# Nanobody variants against a DRTGG domain-containing protein

The target is a DRTGG domain-containing protein, possibly a single domain of it.

Target sequence: MGLTLSEVCEILEAEVFVGKEKMDRPFEAGFAADLMSDLLHLPTSGALLLSGLNNIQVLKSSVISGVGGVVLVRGKRPSKELIEEAEKHGLPLLATTFTMFTSCGRLFREGLRGVEDRL

Starting nanobody (VHH): EVQLVESGGGLVQPGGSLRLSCAASGFKFDVNRMSWVRQAPGKGLEWVADIGNLGRYTYYVDSVKGRFTISRDNAKKSLYLQMNSLRAEDTAVYYCARLGIRFEGYYYIDHRGQGTLVTVSS

Predicted complex (target, then binder):
Amino acid sequence: MGLTLSEVCEILEAEVFVGKEKMDRPFEAGFAADLMSDLLHLPTSGALLLSGLNNIQVLKSSVISGVGGVVLVRGKRPSKELIEEAEKHGLPLLATTFTMFTSCGRLFREGLRGVEDRL
Amino acid sequence: EVQLVESGGGLVQPGGSLRLSCAASGFKFDVNRMSWVRQAPGKGLEWVADIGNLGRYTYYVDSVKGRFTISRDNAKKSLYLQMNSLRAEDTAVYYCARLGIRFEGYYYIDHRGQGTLVTVSS
């Protein structure tokens, strides 16, 4: 069982910057990564990515890997450039004030699984 | 255009009850955390209650716990505050507010309505 984007938003007390029309999108798996190599070697298609890096490379790698949505942690607001790139690709972009550990823990507690379960 | 319109304020005796409503328009209501905040005469804004975008999680300032209930109806794009056992110190202008994040560990009001006055007096 997974979580919809709307549920992710509530669990993480997040602000939605991109994807307000996609709140019913389901996520059955998630992962936290700041390394681009992890995106290339994990089964990330459709998964929810939690990232501490709010730069354009994270977003571009997420698009290439087929990630279903991105959550920025630790209260960092995405730049205008990042928002525009996410909008271009229809990729949901959220931000939460929670740290990475708390964000992952809250989601896992509510039933989101790791991408490793897909193997 | 984002609009938040509060209603339901008025004059009530101590111990009485009042229900505030907020009609939202101009944005996707069901993606936002919402809040009631209040401002007593001559004082700053006080955070009263918060509610998550799906209505599953609520938070209250200690002074209103057990007396006030925040709720929302996403189909009607409405936010509510049920106020019971009212006291003189609850006298304030009450505002419906949409919340956003601002800085690490910090929330802010990105939009609020014009407010509705609640007066609790004998």
């Amino acid at each position: 069982m997974g979580l919809t984007l709307s549920e992710v938003c509530e669990i993480l007390e997040a602000e939605v910057f991109v994807g307000k029309e996609k709140m019913d999108r389901p996520f059955e798996a998630g992962f936290a990564a700041d390394l681009m190599s992890d995106l290339l070697h994990l089964p990330t298609s459709g998964a929810l990515l939690l990232s501490g890096l709010n730069n354009i490379q994270v977003l571009k790698s997420s698009v290439i890997s087929g990630v279903g949505g991105v959550v920025l942690v630790r209260g960092k607001r995405p730049s205008k450039e990042l928002i525009e790139e996410a909008e271009k690709h229809g990729l949901p972009l959220l931000a939460t004030t929670f740290t990475m550990f708390t964000s992952c823990g809250r989601l896992f507690r509510e039933g989101l699984r790791g991408v490793e379960d897909r193997l | 255009e984002v609009q938040l319109v509060e209603s339901g304020g008025g004059l009530v005796q101590p111990g009485g009850s009042l229900r505030l409503s907020c009609a939202a328009s101009g944005f996707k209501f069901d993606v936002n955390r919402m809040s009631w905040v209040r401002q007593a005469p001559g004082k700053g804004l006080e955070w009263v209650a918060d509610i998550g975008n799906l209505g599953r999680y609520t938070y209250y300032v200690d002074s209103v716990k057990g007396r006030f209930t925040i709720s929302r109806d996403n189909a009607k794009k409405s936010l509510y505050l049920q106020m019971n056992s009212l006291r003189a110190e609850d006298t304030a202008v009450y505002y419906c507010a949409r919340l956003g994040i601002r800085f690490e560990g910090y929330y802010y009001i990105d939009h609020r309505g014009q407010g509705t006055l609640v007066t609790v007096s004998s």

The target site spans an acidic helix and loop (E7, E10, E13), a loop bearing K20 and M23, and strand residues E15 and A95 to T97 beside R77. The binder's CDR2 meets the acidic helix, CDR1 the K20 loop and CDR3 the strands. Numbering is sequential along each chain.

All structures and binding effects are computed, not measured. Each mutant is made from and compared with the baseline, the best design up to that point.

## K28Y/G52T

In CDR1, K28 rests against target K20, while G52 in CDR2 only grazes target E10. Predicted binding to the target under K28Y/G52T is improved, and this mutant becomes the baseline.

Y28 stays against K20, whereas T52 hydrogen-bonds to target E10 and lies against E13. Binder R56 trades its salt bridge with target E7 for one with E110, and binder V31 reaches target V16. Threonine plausibly helps by offering the acidic helix a hydroxyl that glycine lacks, but neither mutation is tested alone.

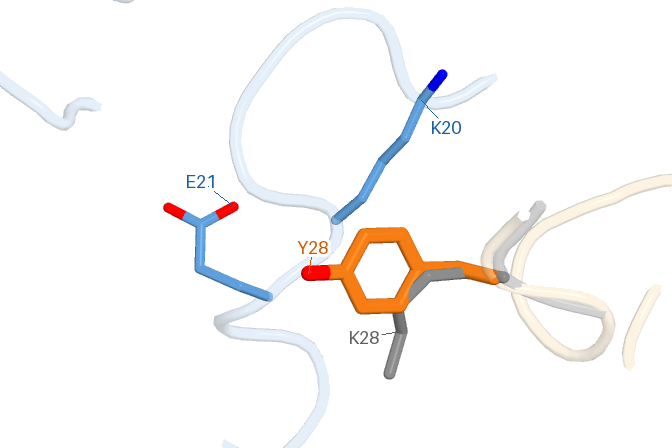
K28Y beside target K20 and E21, with the old side chain gray, the new one orange and target residues blue. Dashes in these pictures mark polar contacts in a single prediction; the text counts only contacts that most of the models share.

## N53S/I101P

N53 in CDR2 lies against target C9 and hydrogen-bonds with E10. I101 in CDR3 contacts target E15, T96 and T97, and its backbone hydrogen-bonds to E15 and R77. Carrying N53S/I101P, the binder is predicted to bind far worse than the baseline, which stays.

No reliable complex emerges. Serine may be too short to replace asparagine, and proline removes a backbone hydrogen-bond donor.

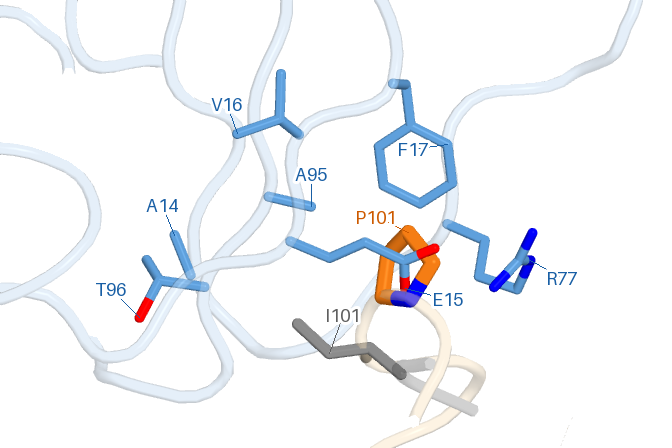
I101P overlaid on the baseline pose, near target E15, R77 and T96.

## N53P

Binder N53, which engages target E10 through both side chain and backbone, changes alone. According to the prediction, N53P makes the binder far worse at holding the target, and it is dropped.

The binder cannot be placed with confidence. Proline lacks both the side-chain amide and the backbone NH, which probably disrupts hydrogen bonding to the helix.

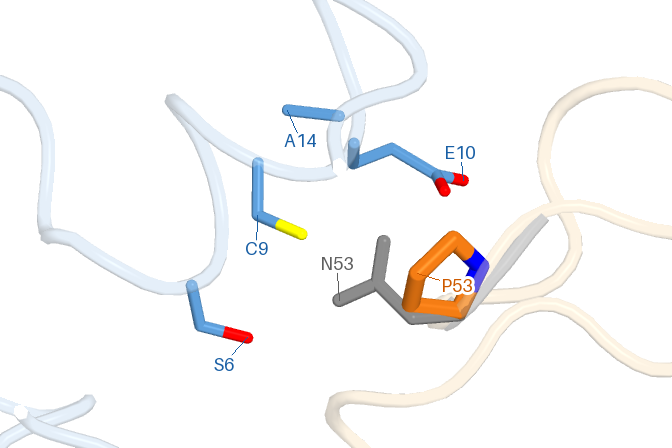
N53P overlaid on the baseline pose, near target S6, C9 and E10.

## V31K/N53R

V31 in CDR1 nestles among target V16, K20 and M23, and binder N53 adjoins target C9 and E10. The modelled interaction made by the V31K/N53R variant loses much strength against the baseline, and neither mutation is kept.

The new contacts are uncertain. Long, charged side chains may fit poorly where compact ones sit close to the target.

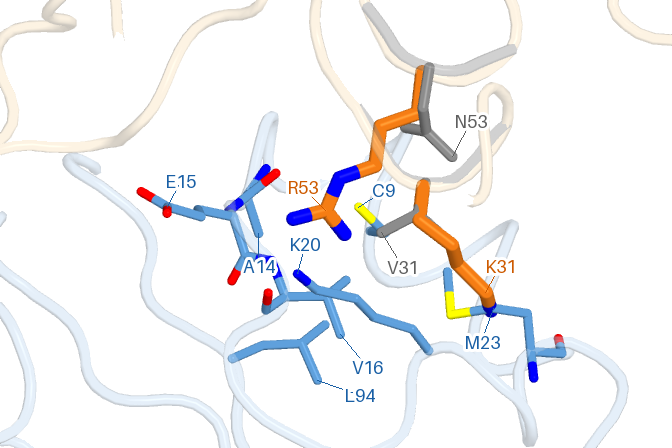
V31K and N53R overlaid on the baseline pose, near target C9, V16, K20 and M23.

## D30R/R56Y

D30 in CDR1 has no persistent target contact, while R56 in CDR2 touches target E10 and forms a salt bridge with E110. Computed binding under D30R/R56Y is severely impaired, so the baseline stands.

No dependable pose results. Tyrosine cannot preserve the salt bridge, although the charge reversal at binder position 30 may also contribute.

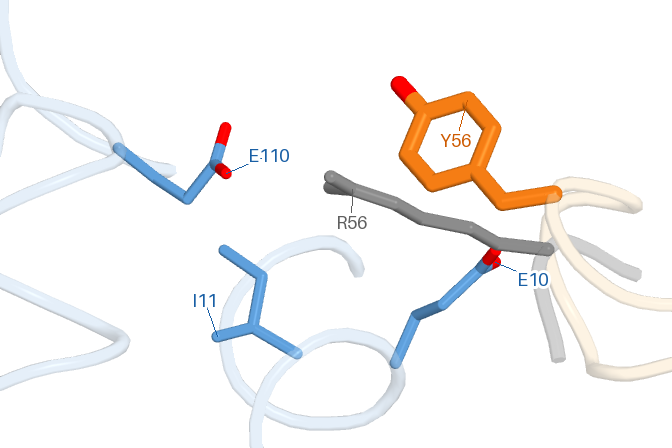
R56Y near target E10, I11 and E110.

## N53K/F103L

Binder N53 contacts target C9 and E10, and F103 in CDR3 brushes target G75. With N53K/F103L, the binder is expected to bind far worse than the baseline, and the pair is discarded.

The binding geometry is unresolved. Although the helix is acidic, lysine probably cannot reproduce asparagine's short-range bond to its backbone; the effect of L103 is not separable.

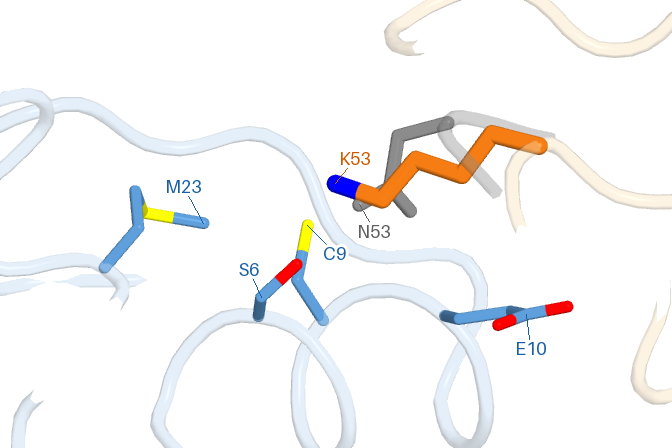
N53K near target S6, C9, E10 and M23.

## I101T/Y108R

Binder I101 sits against target E15, T96 and T97, while Y108 in CDR3 skims target R77. The prediction is that I101T/Y108R makes the binder worse at holding the target, leaving the baseline unchanged.

The model settles on no clear arrangement. Threonine offers less nonpolar surface than isoleucine, and R108 could be repelled by target R77.

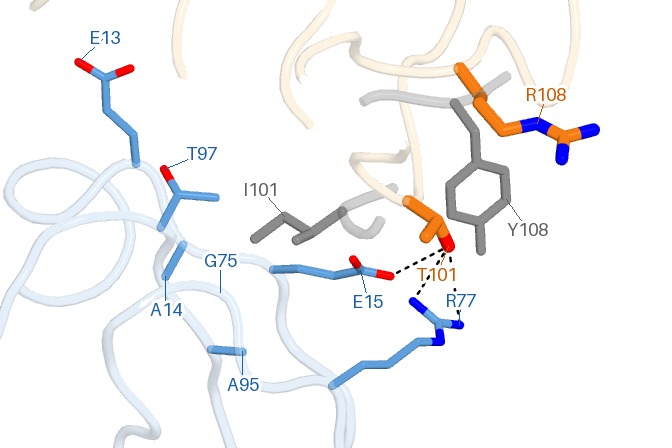
I101T and Y108R near target E15, R77 and T97.

## V31I/I101P

Binder V31 touches target V16, K20 and M23, and the I101 backbone bonds to target E15 and R77. The predicted interaction of the V31I/I101P variant is much weaker than that of the baseline, which is retained.

Contacts cannot be assigned reliably. Proline may disturb the CDR3 backbone bonds, though added bulk at position 31 could also matter.

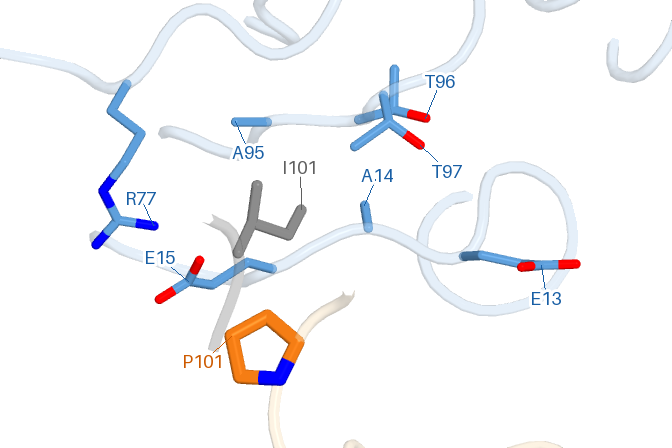
I101P near target E15, R77 and A95 to T97.

## N53S/I101G

Binder N53 meets the target helix at C9 and E10, and I101 meets the target strands at E15, T96 and T97. Modelled binding under N53S/I101G is impaired, and the mutant is set aside.

No trustworthy pose is obtained. The loss is smaller than with N53S/I101P, suggesting that glycine, which gives up side-chain packing but keeps its backbone NH, is less disruptive than proline.

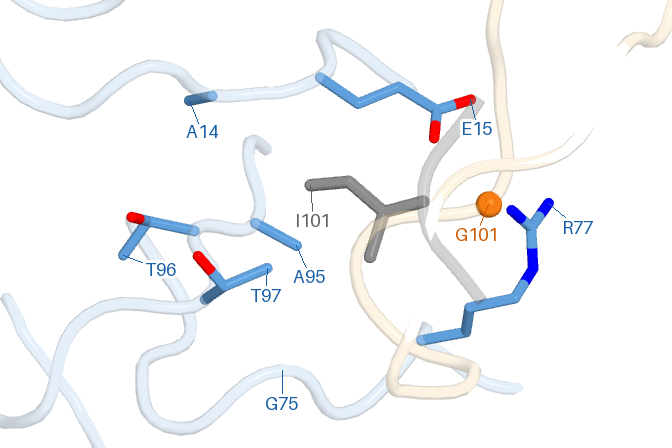
I101G overlaid on the baseline pose, near target E15, R77 and A95 to T97.

## Y28F/I101R

Binder Y28 leans on target K20, and I101 on target E15, T96 and T97. Carrying Y28F/I101R, the binder is computed to bind far worse than the baseline, so neither change advances.

Its placement is uncertain. Y28F removes only a hydroxyl, making a long cation near target R77 the likelier cause, though this is not isolated.

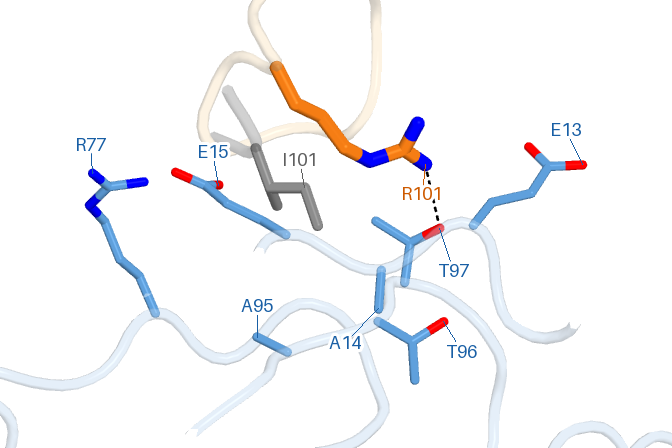
I101R near target E15, R77 and A95 to T97.

## N53D

The amide of binder N53 hydrogen-bonds to the backbone of target E10. According to the model, N53D makes the binder far worse at holding the target, and asparagine stays.

No well-defined complex is found. Aspartate is similar in size, so the loss probably reflects a missing hydrogen-bond donor, a negative charge against an acidic helix, or both.

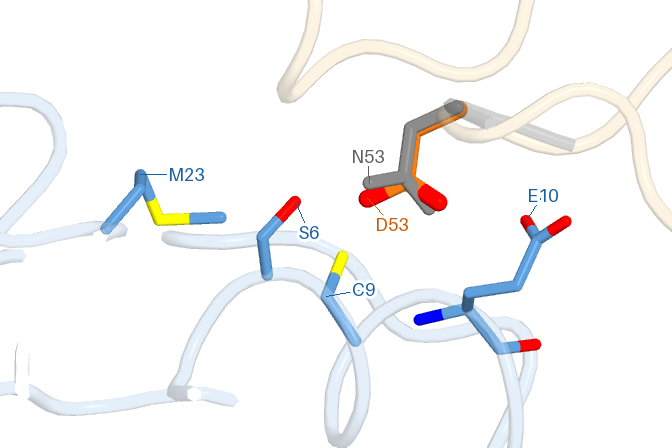
N53D overlaid on the baseline pose, near target S6, C9 and E10.

## G55L

G55 in CDR2 hydrogen-bonds to target E10 through its backbone. The computed interaction made by the G55L variant loses much of the baseline's strength, and glycine is kept.

The mutant has no convincing docked position. Glycine probably permits the tight turn around E10, which leucine could strain or crowd.

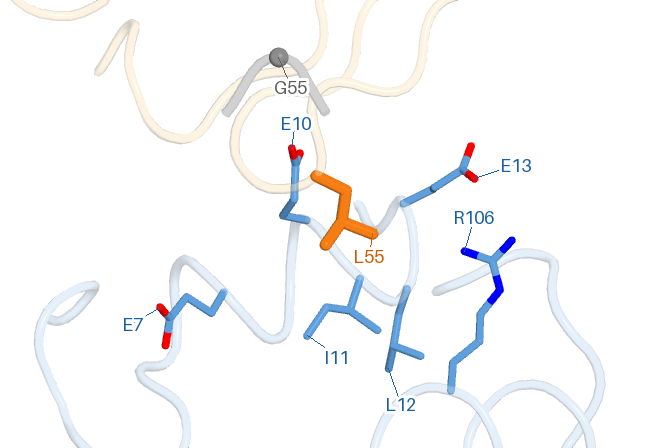
G55L overlaid on the baseline pose, near target E10, I11 and R106.

## F103Y/Y107W

In the baseline CDR3, F103 makes only glancing contact with target G75, as does Y107 with target E13 and T97. Predicted binding under F103Y/Y107W is improved, and both mutations join the baseline.

Y103 now lies against target R77, while W107 lightly touches target E13, A14, E15 and T97. An aromatic ring against arginine and a broader ring over the strands could each help; their shares are unknown.

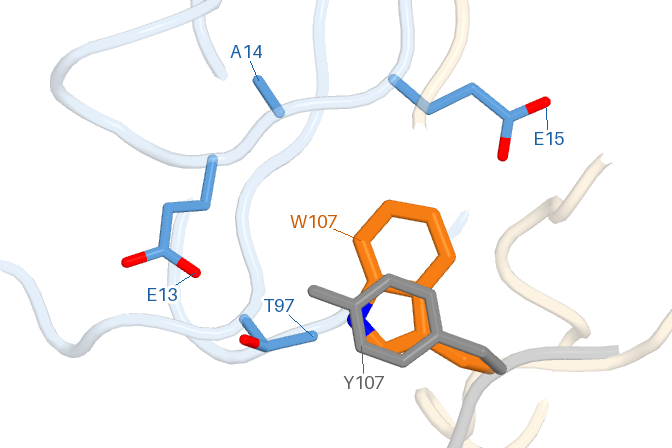
Y107W near target E13, A14, E15 and T97.

## R56S/Y59H

Binder R56 contacts target E10 and pairs with E110, while Y59 in CDR2 rests on and hydrogen-bonds to target E13. With R56S/Y59H, the binder is predicted to bind worse than the baseline, which remains in place.

S56 adds a side-chain hydrogen bond to E10 but loses the salt bridge. H59 still bonds to E13 without packing against it. In CDR3, Y103 loses its packing with target R77 as W107 settles onto target T97. The smaller side chains apparently give up more than they recover.

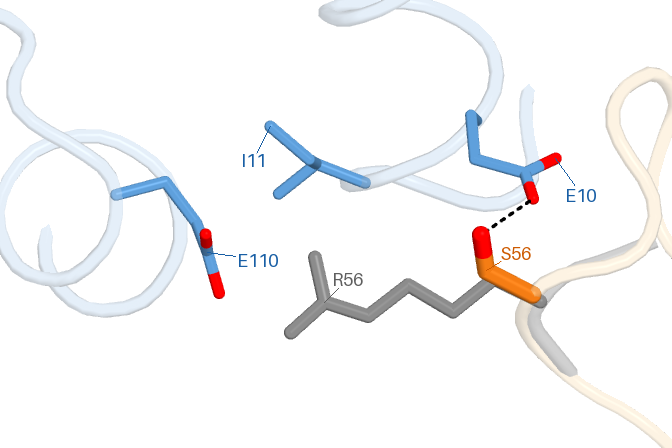
R56S near target E10, I11 and E110.

## R102S

R102 in CDR3 makes only marginal contact with target G75 and R77. According to the prediction, R102S makes the binder far better at holding the target, and this mutant becomes the baseline.

S102 touches the same residues just as lightly, and binder W107 gains packing against target A14. These contacts hardly explain so large a gain. Relief of repulsion from target R77, or of crowding within the loop, is a plausible cause.

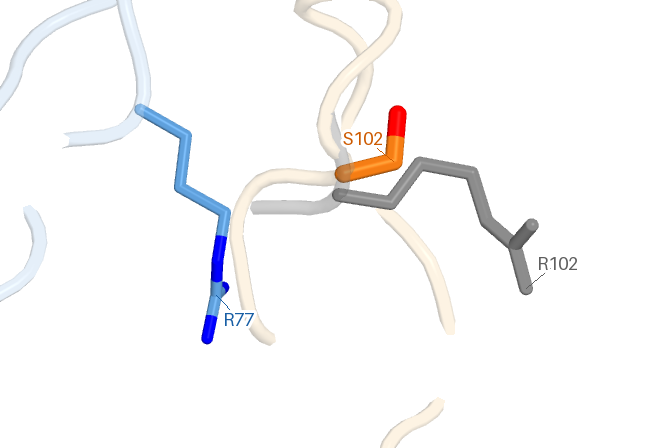
R102S near target R77.

## N53P/I101F

Binder N53 bonds to the target backbone at S6 and E10, and I101 fits against target E15, G75 and A95 to T97. The modelled interaction of the N53P/I101F variant weakens greatly against the baseline, and the pair is not adopted.

P53 loses the hydrogen bonds and merely brushes target C9 and E10. F101 keeps the backbone bonds to target E15 and R77 and reaches F17, while binder W107 loses packing with target A14. Given its earlier effect alone, N53P could account for the loss.

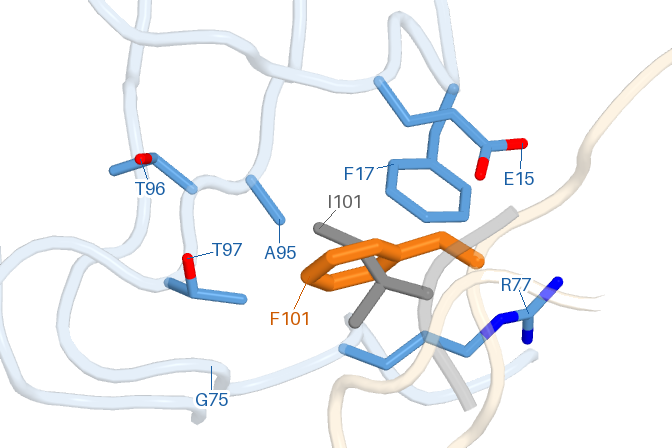
I101F near target E15, F17, R77 and A95 to T97.

## V31M/W107H

Binder V31 contacts target V16, K20 and M23, and W107 covers target A14, E15 and T97. Predicted binding under V31M/W107H is severely impaired, and the baseline is kept.

M31 additionally reaches target L5 and S6, but H107 only grazes target E13, and binder I101 loses its packing with target T96 and T97. Extra CDR1 contact seemingly cannot offset a loosened CDR3, although either mutation could cause that shift.

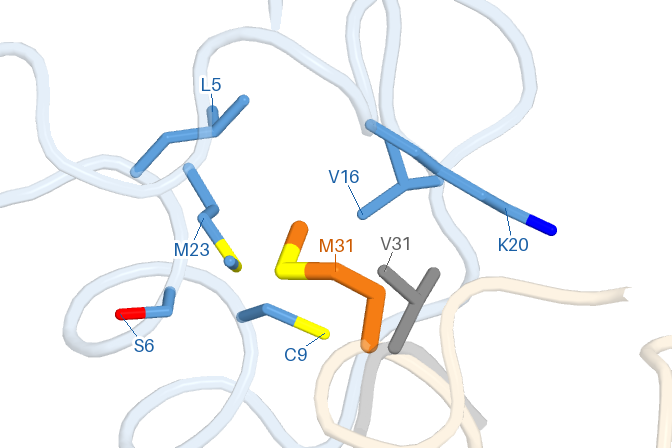
V31M near target L5, S6, V16, K20 and M23.

## K28Y/G52T/R102S/F103Y/Y107W

The best design of the series carries these mutations. Its interface is modelled with confidence, and it is predicted to bind far better than the start.

Final sequence: EVQLVESGGGLVQPGGSLRLSCAASGFYFDVNRMSWVRQAPGKGLEWVADITNLGRYTYYVDSVKGRFTISRDNAKKSLYLQMNSLRAEDTAVYYCARLGISYEGYWYIDHRGQGTLVTVSS

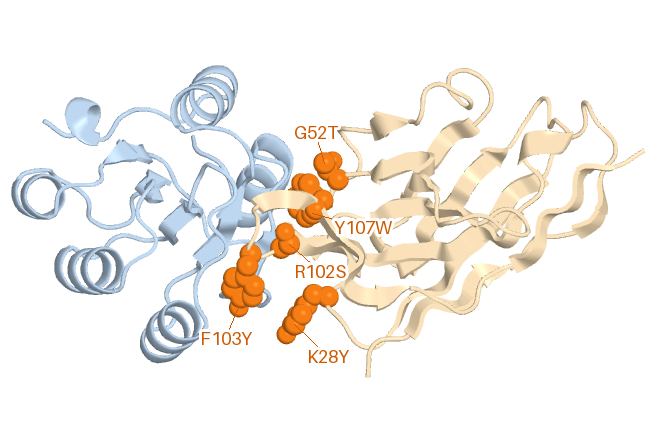
The final complex, with the target pale blue, the binder pale orange and side chains that differ from the start as orange spheres.

The predictions favor a CDR2 that surrounds target E10 with hydrogen bonds, from the T52 hydroxyl and the backbone of binder residues 53 to 56. Single mutations support asparagine at 53 and glycine at 55. Paired mutations suggest keeping a cation at 56 for target E110 and tyrosine at 59 for target E13, which also forms a salt bridge with binder R33.

In CDR3, they clearly favor small, neutral serine over arginine at 102. With less certainty, since these positions change only in pairs, they favor nonpolar isoleucine at 101 with its backbone free to bond, tyrosine at 103 against target R77, and tryptophan at 107 over the strands. The same caveat applies in CDR1 to tyrosine at 28 and compact valine at 31.

The changes to avoid are proline or charge at binder position 53, bulk at 55 and, more tentatively, proline at 101 or added positive charge near target R77.